# A nanobody against a helix-turn-helix domain protein

The target is a helix-turn-helix domain protein from the archaeon Methanobrevibacter woesei. Its binding site spans helices, strands and loops, mixing hydrophobic side chains with many positively charged ones.

Target sequence: MTISKTIIEKNSVKKNHETLNTIILGKKGAETTVRIIDLLFKRPLNINQIAEQLGMHYNTASYHVNLLLESKLIKKEGGNYGAIYLPAKLLKENIHTYNKLKAELLKK

Starting binder, a 119-residue nanobody: EVQLVESGGGVVQPGGSLRLSCAASGFTFEIQIMYWYRQAAGIERELIASILYNGDPYYVDSVKGRFTISRDNSENTMYLQMNSLRAEDTGLYYCAADEDGPGSVLLYWGQGTLVTVSS

In silico complex, binder last:
């Protein structure tokens, strides 16, 4: 029991850090993803508000929001209508890593 | 249990000042994004300011330059200094925070503290 729980926790942390690296450094649209994350650090927003504030099409914002949600970097509240999004615990606890990766992305 | 308790509201004249406090407990305050919202009668709650763990603030345009948000992580307390108050600032002021626990909602809310700006 104790060993199994510890192994599960370590594996989850490693996979979540790899996800953060992959999202921030490795994929097309990484700059768009960073813009969405930075906006959500300021205020909770729904997808329409994200698209409007960043000047992008709804489908583009939706794609990146869903990627971040699947990667557990952001979280969602609300039913089928008017769901809002915020940074998740993984992102908040690793904000220094996020800022470091963001700085690397922007150098290019 | 997450608890948020606002205080410092009251009645002031236009141009006056108030300082609101939000005392927090039941979660890891120092990593959370903290928010101030306000609600005027008949209107939905609106965000007015937020603050990151390191003190970096964000303000909506209607309060920028007049309000100052701050936090003291050692006291688990967030503040809102409100200067140059106007009649349109009248409303119920709420602090908010998230909590990252099982079955949790995104934001927890205090009960609110009333600010009335009138002659």
């Amino acid at each position: 029991m104790t060993i199994s729980k510890t192994i599960i926790e370590k594996n989850s942390v490693k996979k979540n850090h790899e996800t953060l690296n992959t999202i921030i450094l490795g994929k097309k649209g990484a700059e768009t993803t960073v813009r969405i994350i930075d906006l959500l650090f300021k205020r909770p927003l729904n997808i329409n508000q994200i698209a409007e504030q960043l000047g992008m099409h709804y489908n583009t914002a939706s794609y990146h929001v869903n990627l971040l949600l699947e990667s557990k970097l952001i979280k969602k509240e609300g039913g089928n209508y008017g769901a809002i999004y915020l940074p998740a615990k993984l992102l908040k606890e690793n904000i220094h890593t996020y800022n470091k990766l963001k700085a690397e992305l922007l150098k290019k | 249990e997450v608890q948020l308790v606002e205080s410092g509201g009251g009645v002031v004249q236009p141009g006056g000042s108030l300082r609101l406090s939000c005392a927090a407990s039941g979660f890891t305050f120092e990593i959370q994004i903290m928010y101030w919202y306000r609600q005027a009668a008949g209107i939905e709650r609106e965000l007015i300011a937020s603050i990151l763990y390191n003190g970096d603030p964000y303000y909506v345009d209607s309060v920028k330059g007049r309000f100052t948000i701050s936090r003291d992580n050692s006291e688990n307390t967030m503040y809102l200094q409100m200067n140059s108050l106007r009649a349109e600032d009248t409303g119920l002021y709420y602090c908010a925070a998230d909590e990252d626990g099982p079955g949790s909602v995104l934001l927890y809310w205090g009960q609110g503290t009333l600010v009335t700006v009138s002659s």

All structures and shifts in binding here come from computation, not experiment. Numbering runs sequentially along each chain, with no antibody scheme. Each variant changes the best binder so far, called the reference, and is compared with it.

## Around the target's Lys75, Lys92 and His96

Do Q32W and I33F together make the complex less stable? In the binder's CDR1, Gln32 hydrogen-bonds to target Lys92, and Ile33 rests against target Phe41 and Pro87.

Yes, predicted stability falls sharply, and no reliable binding pose emerges. Two bulky rings may overcrowd this spot, though neither can be blamed alone.

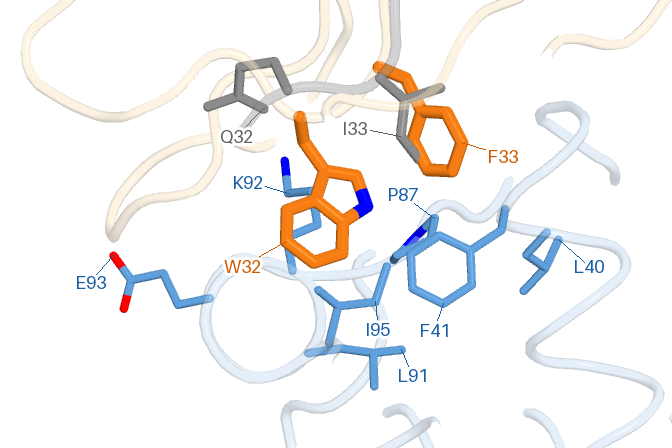
Q32W and I33F on the reference pose near target Phe41, Pro87 and Lys92, with old side chains gray, new ones orange and target residues blue. Each close-up shows one of several predicted models, with close polar atoms joined by dashes; the text counts only contacts that most of the models share.

How should the variant with E30S and E99N rank against the reference? Binder Glu30 has no lasting contact, and Glu99 only grazes target Lys75.

It ranks higher in the prediction, and both changes are kept. Binder Asn99 makes a backbone hydrogen bond to target Lys75, while binder Tyr53 loses contact with target His96. The new bond may help, but the two changes are not tested separately.

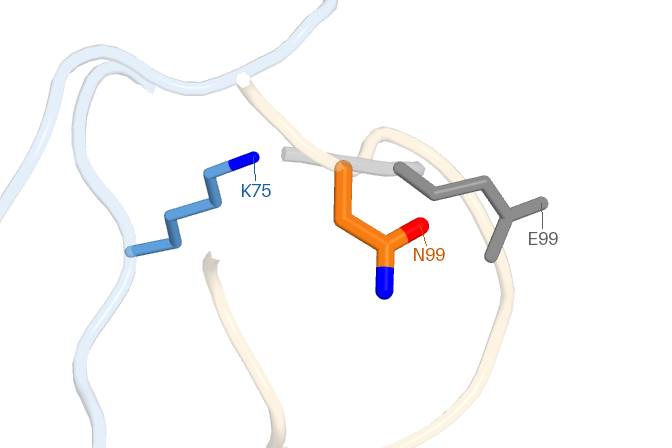
E99N beside target Lys75.

Does N54E raise, lower or preserve binding? Asn54, in the binder's CDR2, makes no consistent contact with the target.

It raises predicted binding and joins the reference. Binder Glu54 hydrogen-bonds to target His96, probably because the longer side chain can bring an acceptor within reach of the ring.

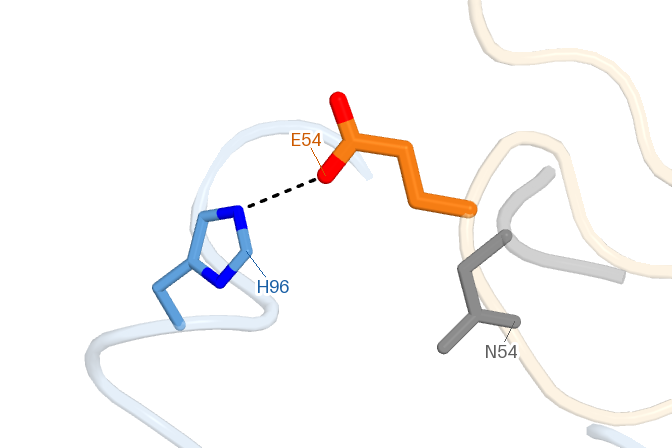
N54E beside target His96.

## CDR3 and the target's strands

Would D98W with V105Y make the binder worse or better? Binder Asp98 forms a salt bridge with target Lys92, and binder Val105 brushes target Glu77.

The prediction is much worse, with no dependable pose. Tryptophan cannot form the salt bridge, and the added bulk of either change might disturb CDR3.

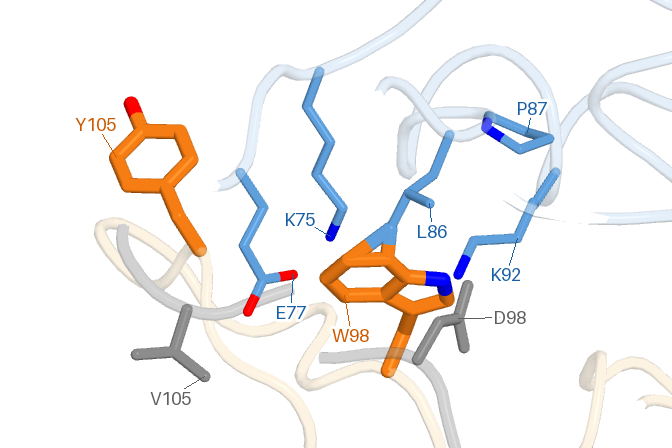
D98W and V105Y near target Lys75, Glu77 and Lys92.

Do Y35F, S104K and L107K give a stronger binder, a weaker one or no change? Binder Tyr35 lies against target Pro44. Binder Ser104 skims target Lys76 and Glu77, and binder Leu107 skims target Pro44, Glu77 and Leu86.

The modelled binder is far weaker. Its Phe35 touches target Pro44 and Leu86, its Lys104 meets target Glu77, and its Lys107 finds no steady partner. The backbone hydrogen bond to target Glu77 passes from binder Leu106 to Val105, and Leu106 leaves target Lys75 and Lys76. This suggests that CDR3 slips unfavorably along the strand.

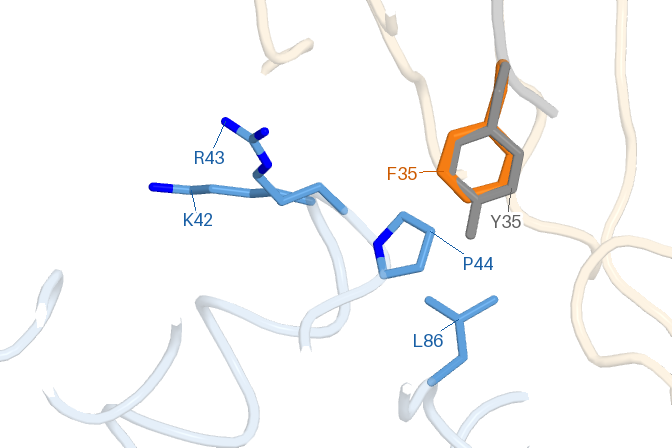
Y35F near target Pro44 and Leu86.

What does L106D do to affinity? Binder Leu106 nestles among target Lys75, Lys76, Glu77, Ile84, Tyr85 and Leu86, with a backbone hydrogen bond to Glu77.

It greatly lowers predicted affinity. Binder Asp106 keeps only faint contact with target Glu77 and Gly78. A short, charged side chain probably suits this partly hydrophobic surface poorly, and target Glu77 may repel it.

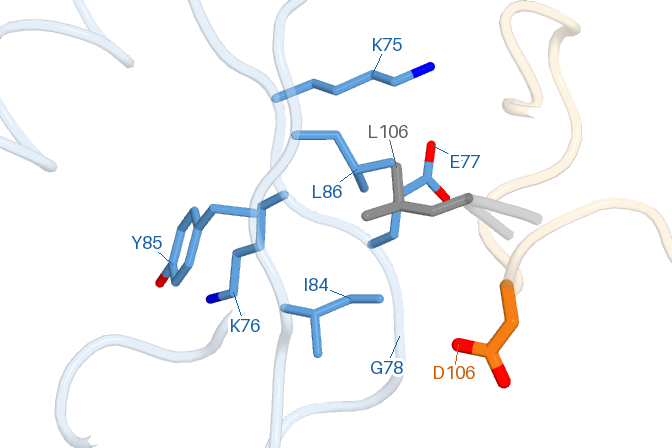
L106D among target Lys75, Glu77, Ile84 and Leu86.

## CDR1, CDR2 and the target's Phe41 to Pro44

Do I31Q, Q32K and Y35V destabilize the association? Binder Ile31 contacts target Lys89 and Glu93, binder Gln32 now only grazes target Lys92, and binder Tyr35 covers target Pro44.

Yes, the computed association is far less stable, and its geometry is uncertain. Lost packing at binder positions 31 and 35 could contribute, as could a positive charge near target Lys92.

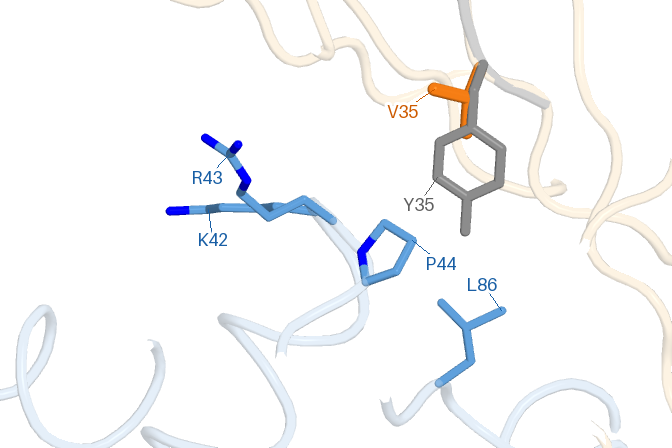
Y35V on the reference pose near target Arg43 and Pro44.

Where does the variant with I33K, D98Y and N99W rank? Binder Ile33 leans on target Pro87 and Lys92, binder Asp98 pairs with that lysine, and binder Asn99 has its backbone bond to target Lys75.

It is predicted to be about level with the reference, which stays. Binder Lys33 hydrogen-bonds to the backbone of target Phe41, binder Tyr98 just reaches the same residue, and binder Trp99 has no lasting contact. The nanobody sits differently, so the tie says little about tolerance for these changes in the reference pose.

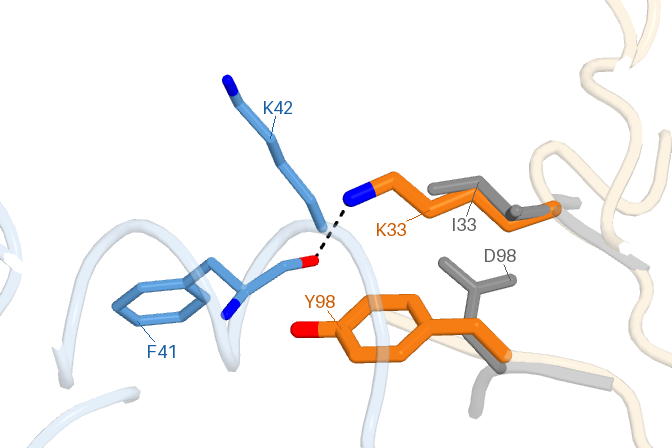
I33K and D98Y near target Phe41 and Lys42, with the reference binder laid onto the variant's pose.

Do I33Q and V105R raise, lower or preserve binding? Binder Ile33 contacts target Pro87 and Lys92, while binder Val105 hardly reaches target Glu77.

They lower predicted binding. Binder Gln33 rests on target Phe41 and bonds to its backbone, and binder Arg105 merely brushes target Glu77. Although binder Glu54 gains packing on target His96, contacts with target Arg43, Lys75 and Ile84 are lost elsewhere, which may outweigh the gains.

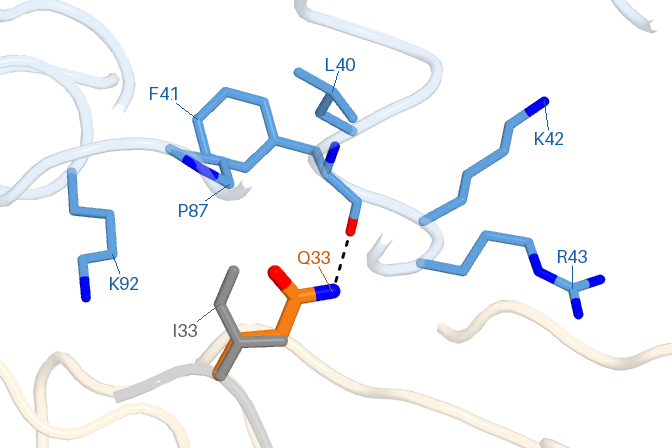
I33Q near target Phe41, Pro87 and Lys92.

Would Y58P make binding worse or better? Binder Tyr58 lies across target Lys42 and Arg43.

Binding is expected to be worse. Binder Pro58 keeps target Lys42 but loses Arg43, and binder Leu106 leaves target Ile84. New contacts with target Pro44, Lys92 and Ile95 apparently do not compensate. Proline is probably too short to replace the aromatic ring and may also strain the backbone.

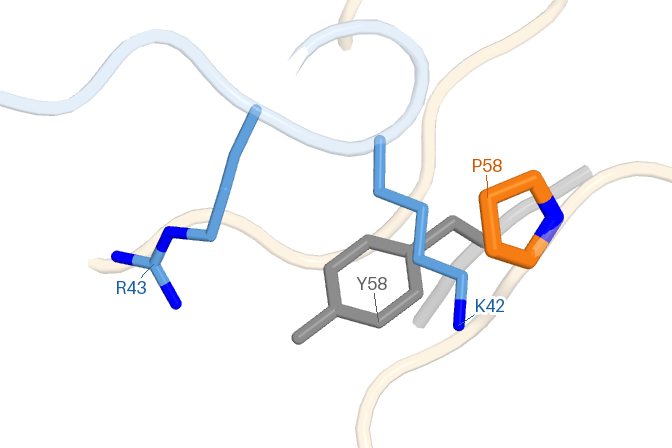
Y58P beside target Lys42 and Arg43.

## The target's Lys75, Lys89 and Lys92

Is the binder with I31D, D100W and S104D stronger, weaker or unchanged? Its Asp100 forms salt bridges with target Lys75 and Lys92 and touches Lys89. Its Ile31 meets target Lys89 and Glu93, and its Ser104 skims target Lys76 and Glu77.

It is predicted to be much weaker, without a trustworthy pose. Losing the salt bridges is a plausible cause, but the new aspartates may also be repelled by target Glu93 and Glu77.

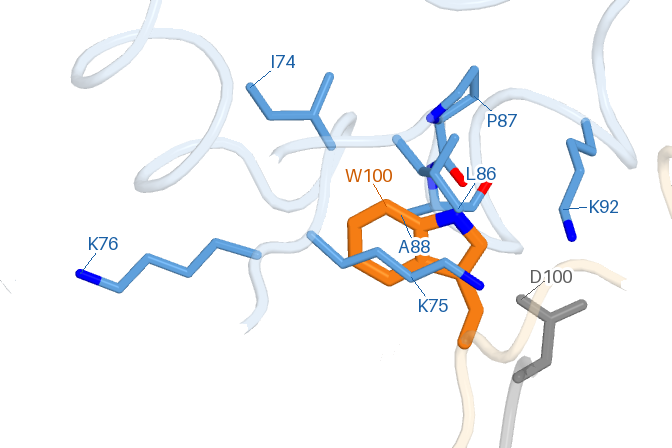
D100W on the reference pose near target Lys75 and Lys92.

What do Q32F, L52I and N99Y do to affinity? Binder Gln32 grazes target Lys92, binder Leu52 presses on target Phe41, and binder Asn99 makes a backbone bond to target Lys75.

Computed affinity drops steeply. The new rings or the altered branching at binder position 52 may fit badly, but there is no reliable pose to tell which.

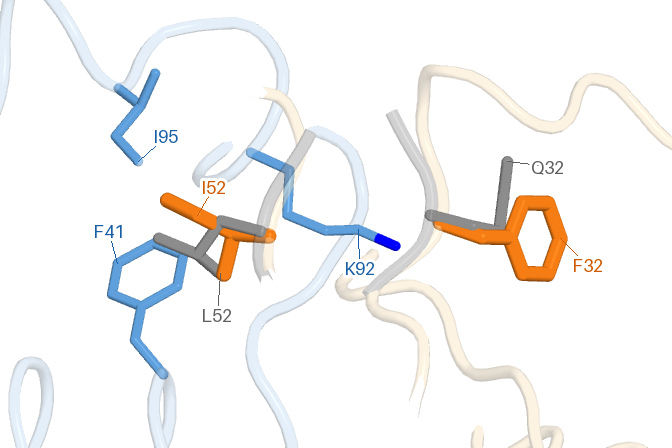
L52I and Q32F on the reference pose near target Phe41, Lys92 and Ile95.

Does N99S alone make the complex less stable? It replaces the binder asparagine that has the backbone hydrogen bond to target Lys75.

Yes, the modelled complex is less stable. Binder Ser99 holds no steady contact, though binder Asp98 gains one with target Leu86. Since the lost bond involves the backbone, asparagine may act indirectly by shaping the loop.

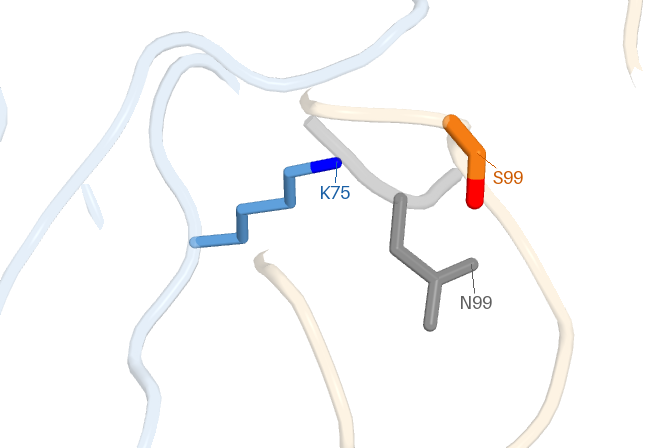
N99S beside target Lys75.

## From the target's Phe41 and Pro44 across to its strands

How should Y35S rank against the reference? It removes the binder ring that rests on target Pro44.

It falls far below in the prediction, and no pose is convincing. This single change suggests that the interface relies on tyrosine's broad packing surface, which serine cannot supply.

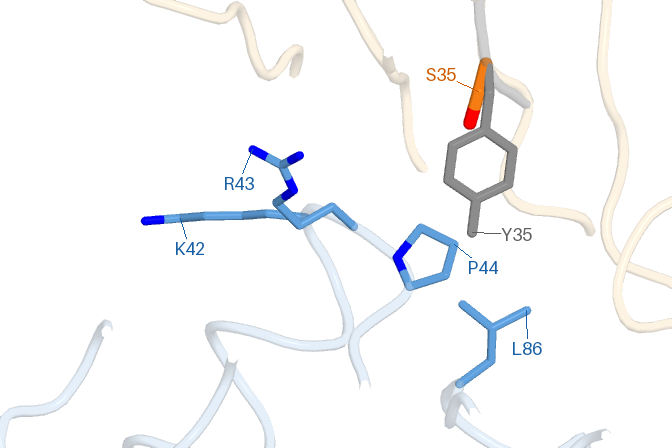
Y35S on the reference pose near target Pro44 and Leu86.

Is binding raised, lowered or preserved by Y35L with L107Y? Binder Tyr35 sits on target Pro44, and binder Leu107 lightly touches target Pro44, Glu77 and Leu86.

Predicted binding is greatly lowered, leaving the pose unresolved. Leucine may be an inadequate substitute for the ring, or binder Tyr107 may crowd the same patch.

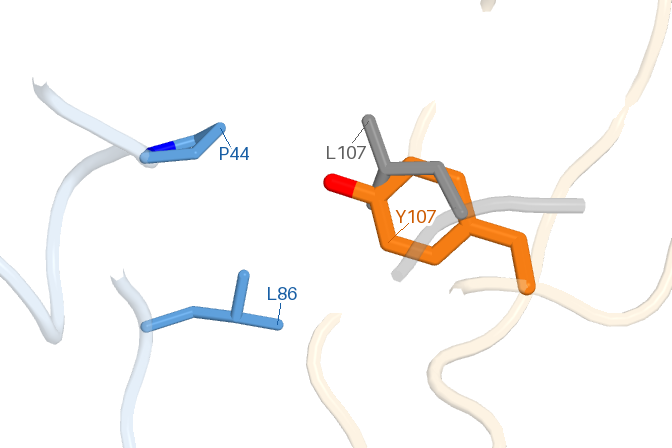
L107Y near target Pro44 and Leu86.

Would Y58D with N99E make the binder better or worse? Binder Tyr58 covers target Lys42 and Arg43, and binder Asn99 bonds to target Lys75.

It is predicted to be far worse. Binder Asp58 keeps target Lys42 and forms a salt bridge with Arg43, but binder Glu99 only grazes target Lys75, and binder Leu106 loses target Ile84. Complementary charge seems insufficient to replace the lost packing and hydrogen bond.

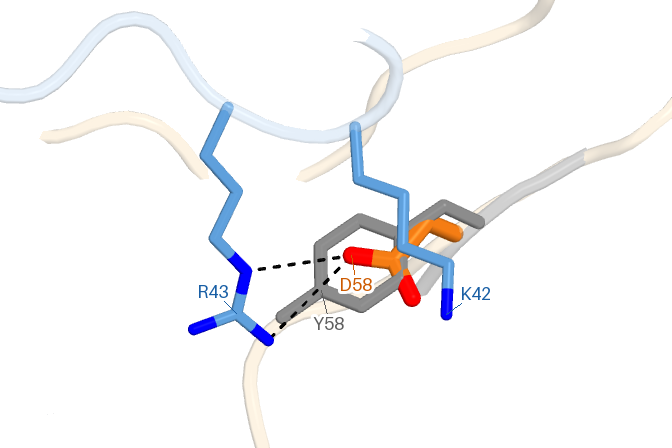
Y58D beside target Lys42 and Arg43.

Do L52F, S104G and L106F give a stronger binder, a weaker one or no change? Binder Leu52 contacts target Phe41, and binder Ser104 skims target Lys76 and Glu77. Binder Leu106 spans target Lys75 to Glu77 and Ile84 to Leu86.

The predicted binder is stronger, and all three changes are kept. Its Phe52 reaches target Phe41, Lys92 and Ile95, while its Tyr53 bonds to the backbone of target Lys92 and its Glu54 settles against target Ile95 and His96. Binder Gly104 makes only light contact. Binder Phe106 retains target Lys75, Lys76 and the backbone bond to Glu77 but leaves the other strand, and binder Asn99 loses its bond. Broader CDR2 packing may explain the gain, though no change is isolated.

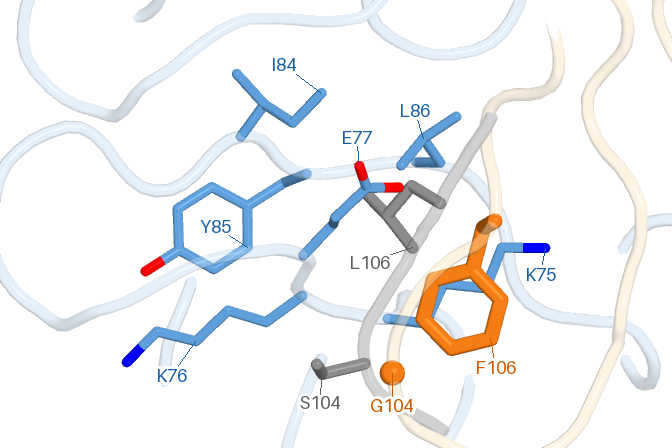
L106F and S104G near target Lys75, Lys76 and Glu77.

## The whole interface

The best design carries E30S, L52F, N54E, E99N, S104G and L106F. Its predicted binding is far better than that of the start, and its interface is modelled with confidence.

Final sequence: EVQLVESGGGVVQPGGSLRLSCAASGFTFSIQIMYWYRQAAGIERELIASIFYEGDPYYVDSVKGRFTISRDNSENTMYLQMNSLRAEDTGLYYCAADNDGPGGVFLYWGQGTLVTVSS

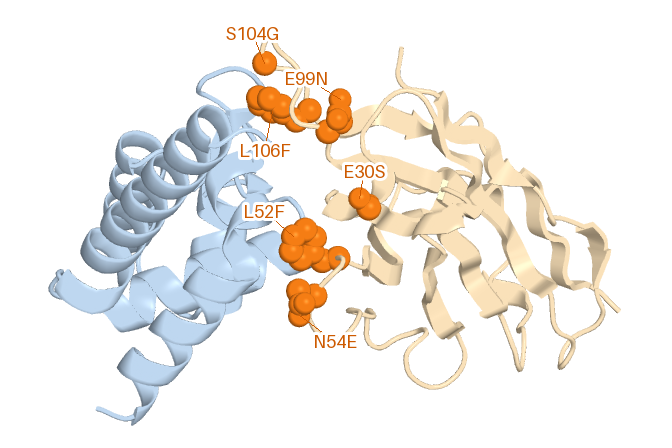
The final complex, with the target pale blue, the binder pale orange and side chains that differ from the start as orange spheres.

Against the target's helices, the predictions favor hydrophobic packing with a polar edge. Binder Ile33, Phe52 and Tyr53 cover the surface around target Phe41 and Ile95, while binder Glu54 reaches target His96. Nearby, they favor tyrosines at binder positions 35 and 58, facing target Pro44 and the Lys42–Arg43 pair respectively.

In the binder's CDR3, the favored design keeps Asp98 and Asp100 paired with target Lys75 and Lys92, although neither aspartate is changed alone. Asparagine is preferred to serine at binder position 99. Large hydrophobic side chains at binder positions 106 and 107 cover the strands, with backbone hydrogen bonds to target Glu77.

The predictions argue against shrinking binder Tyr35 or Tyr58, placing an acid at binder position 106, or giving up packing simply to match charges. Adding several bulky rings at once usually fares badly, and the rings that are kept replace leucines already lying against the target.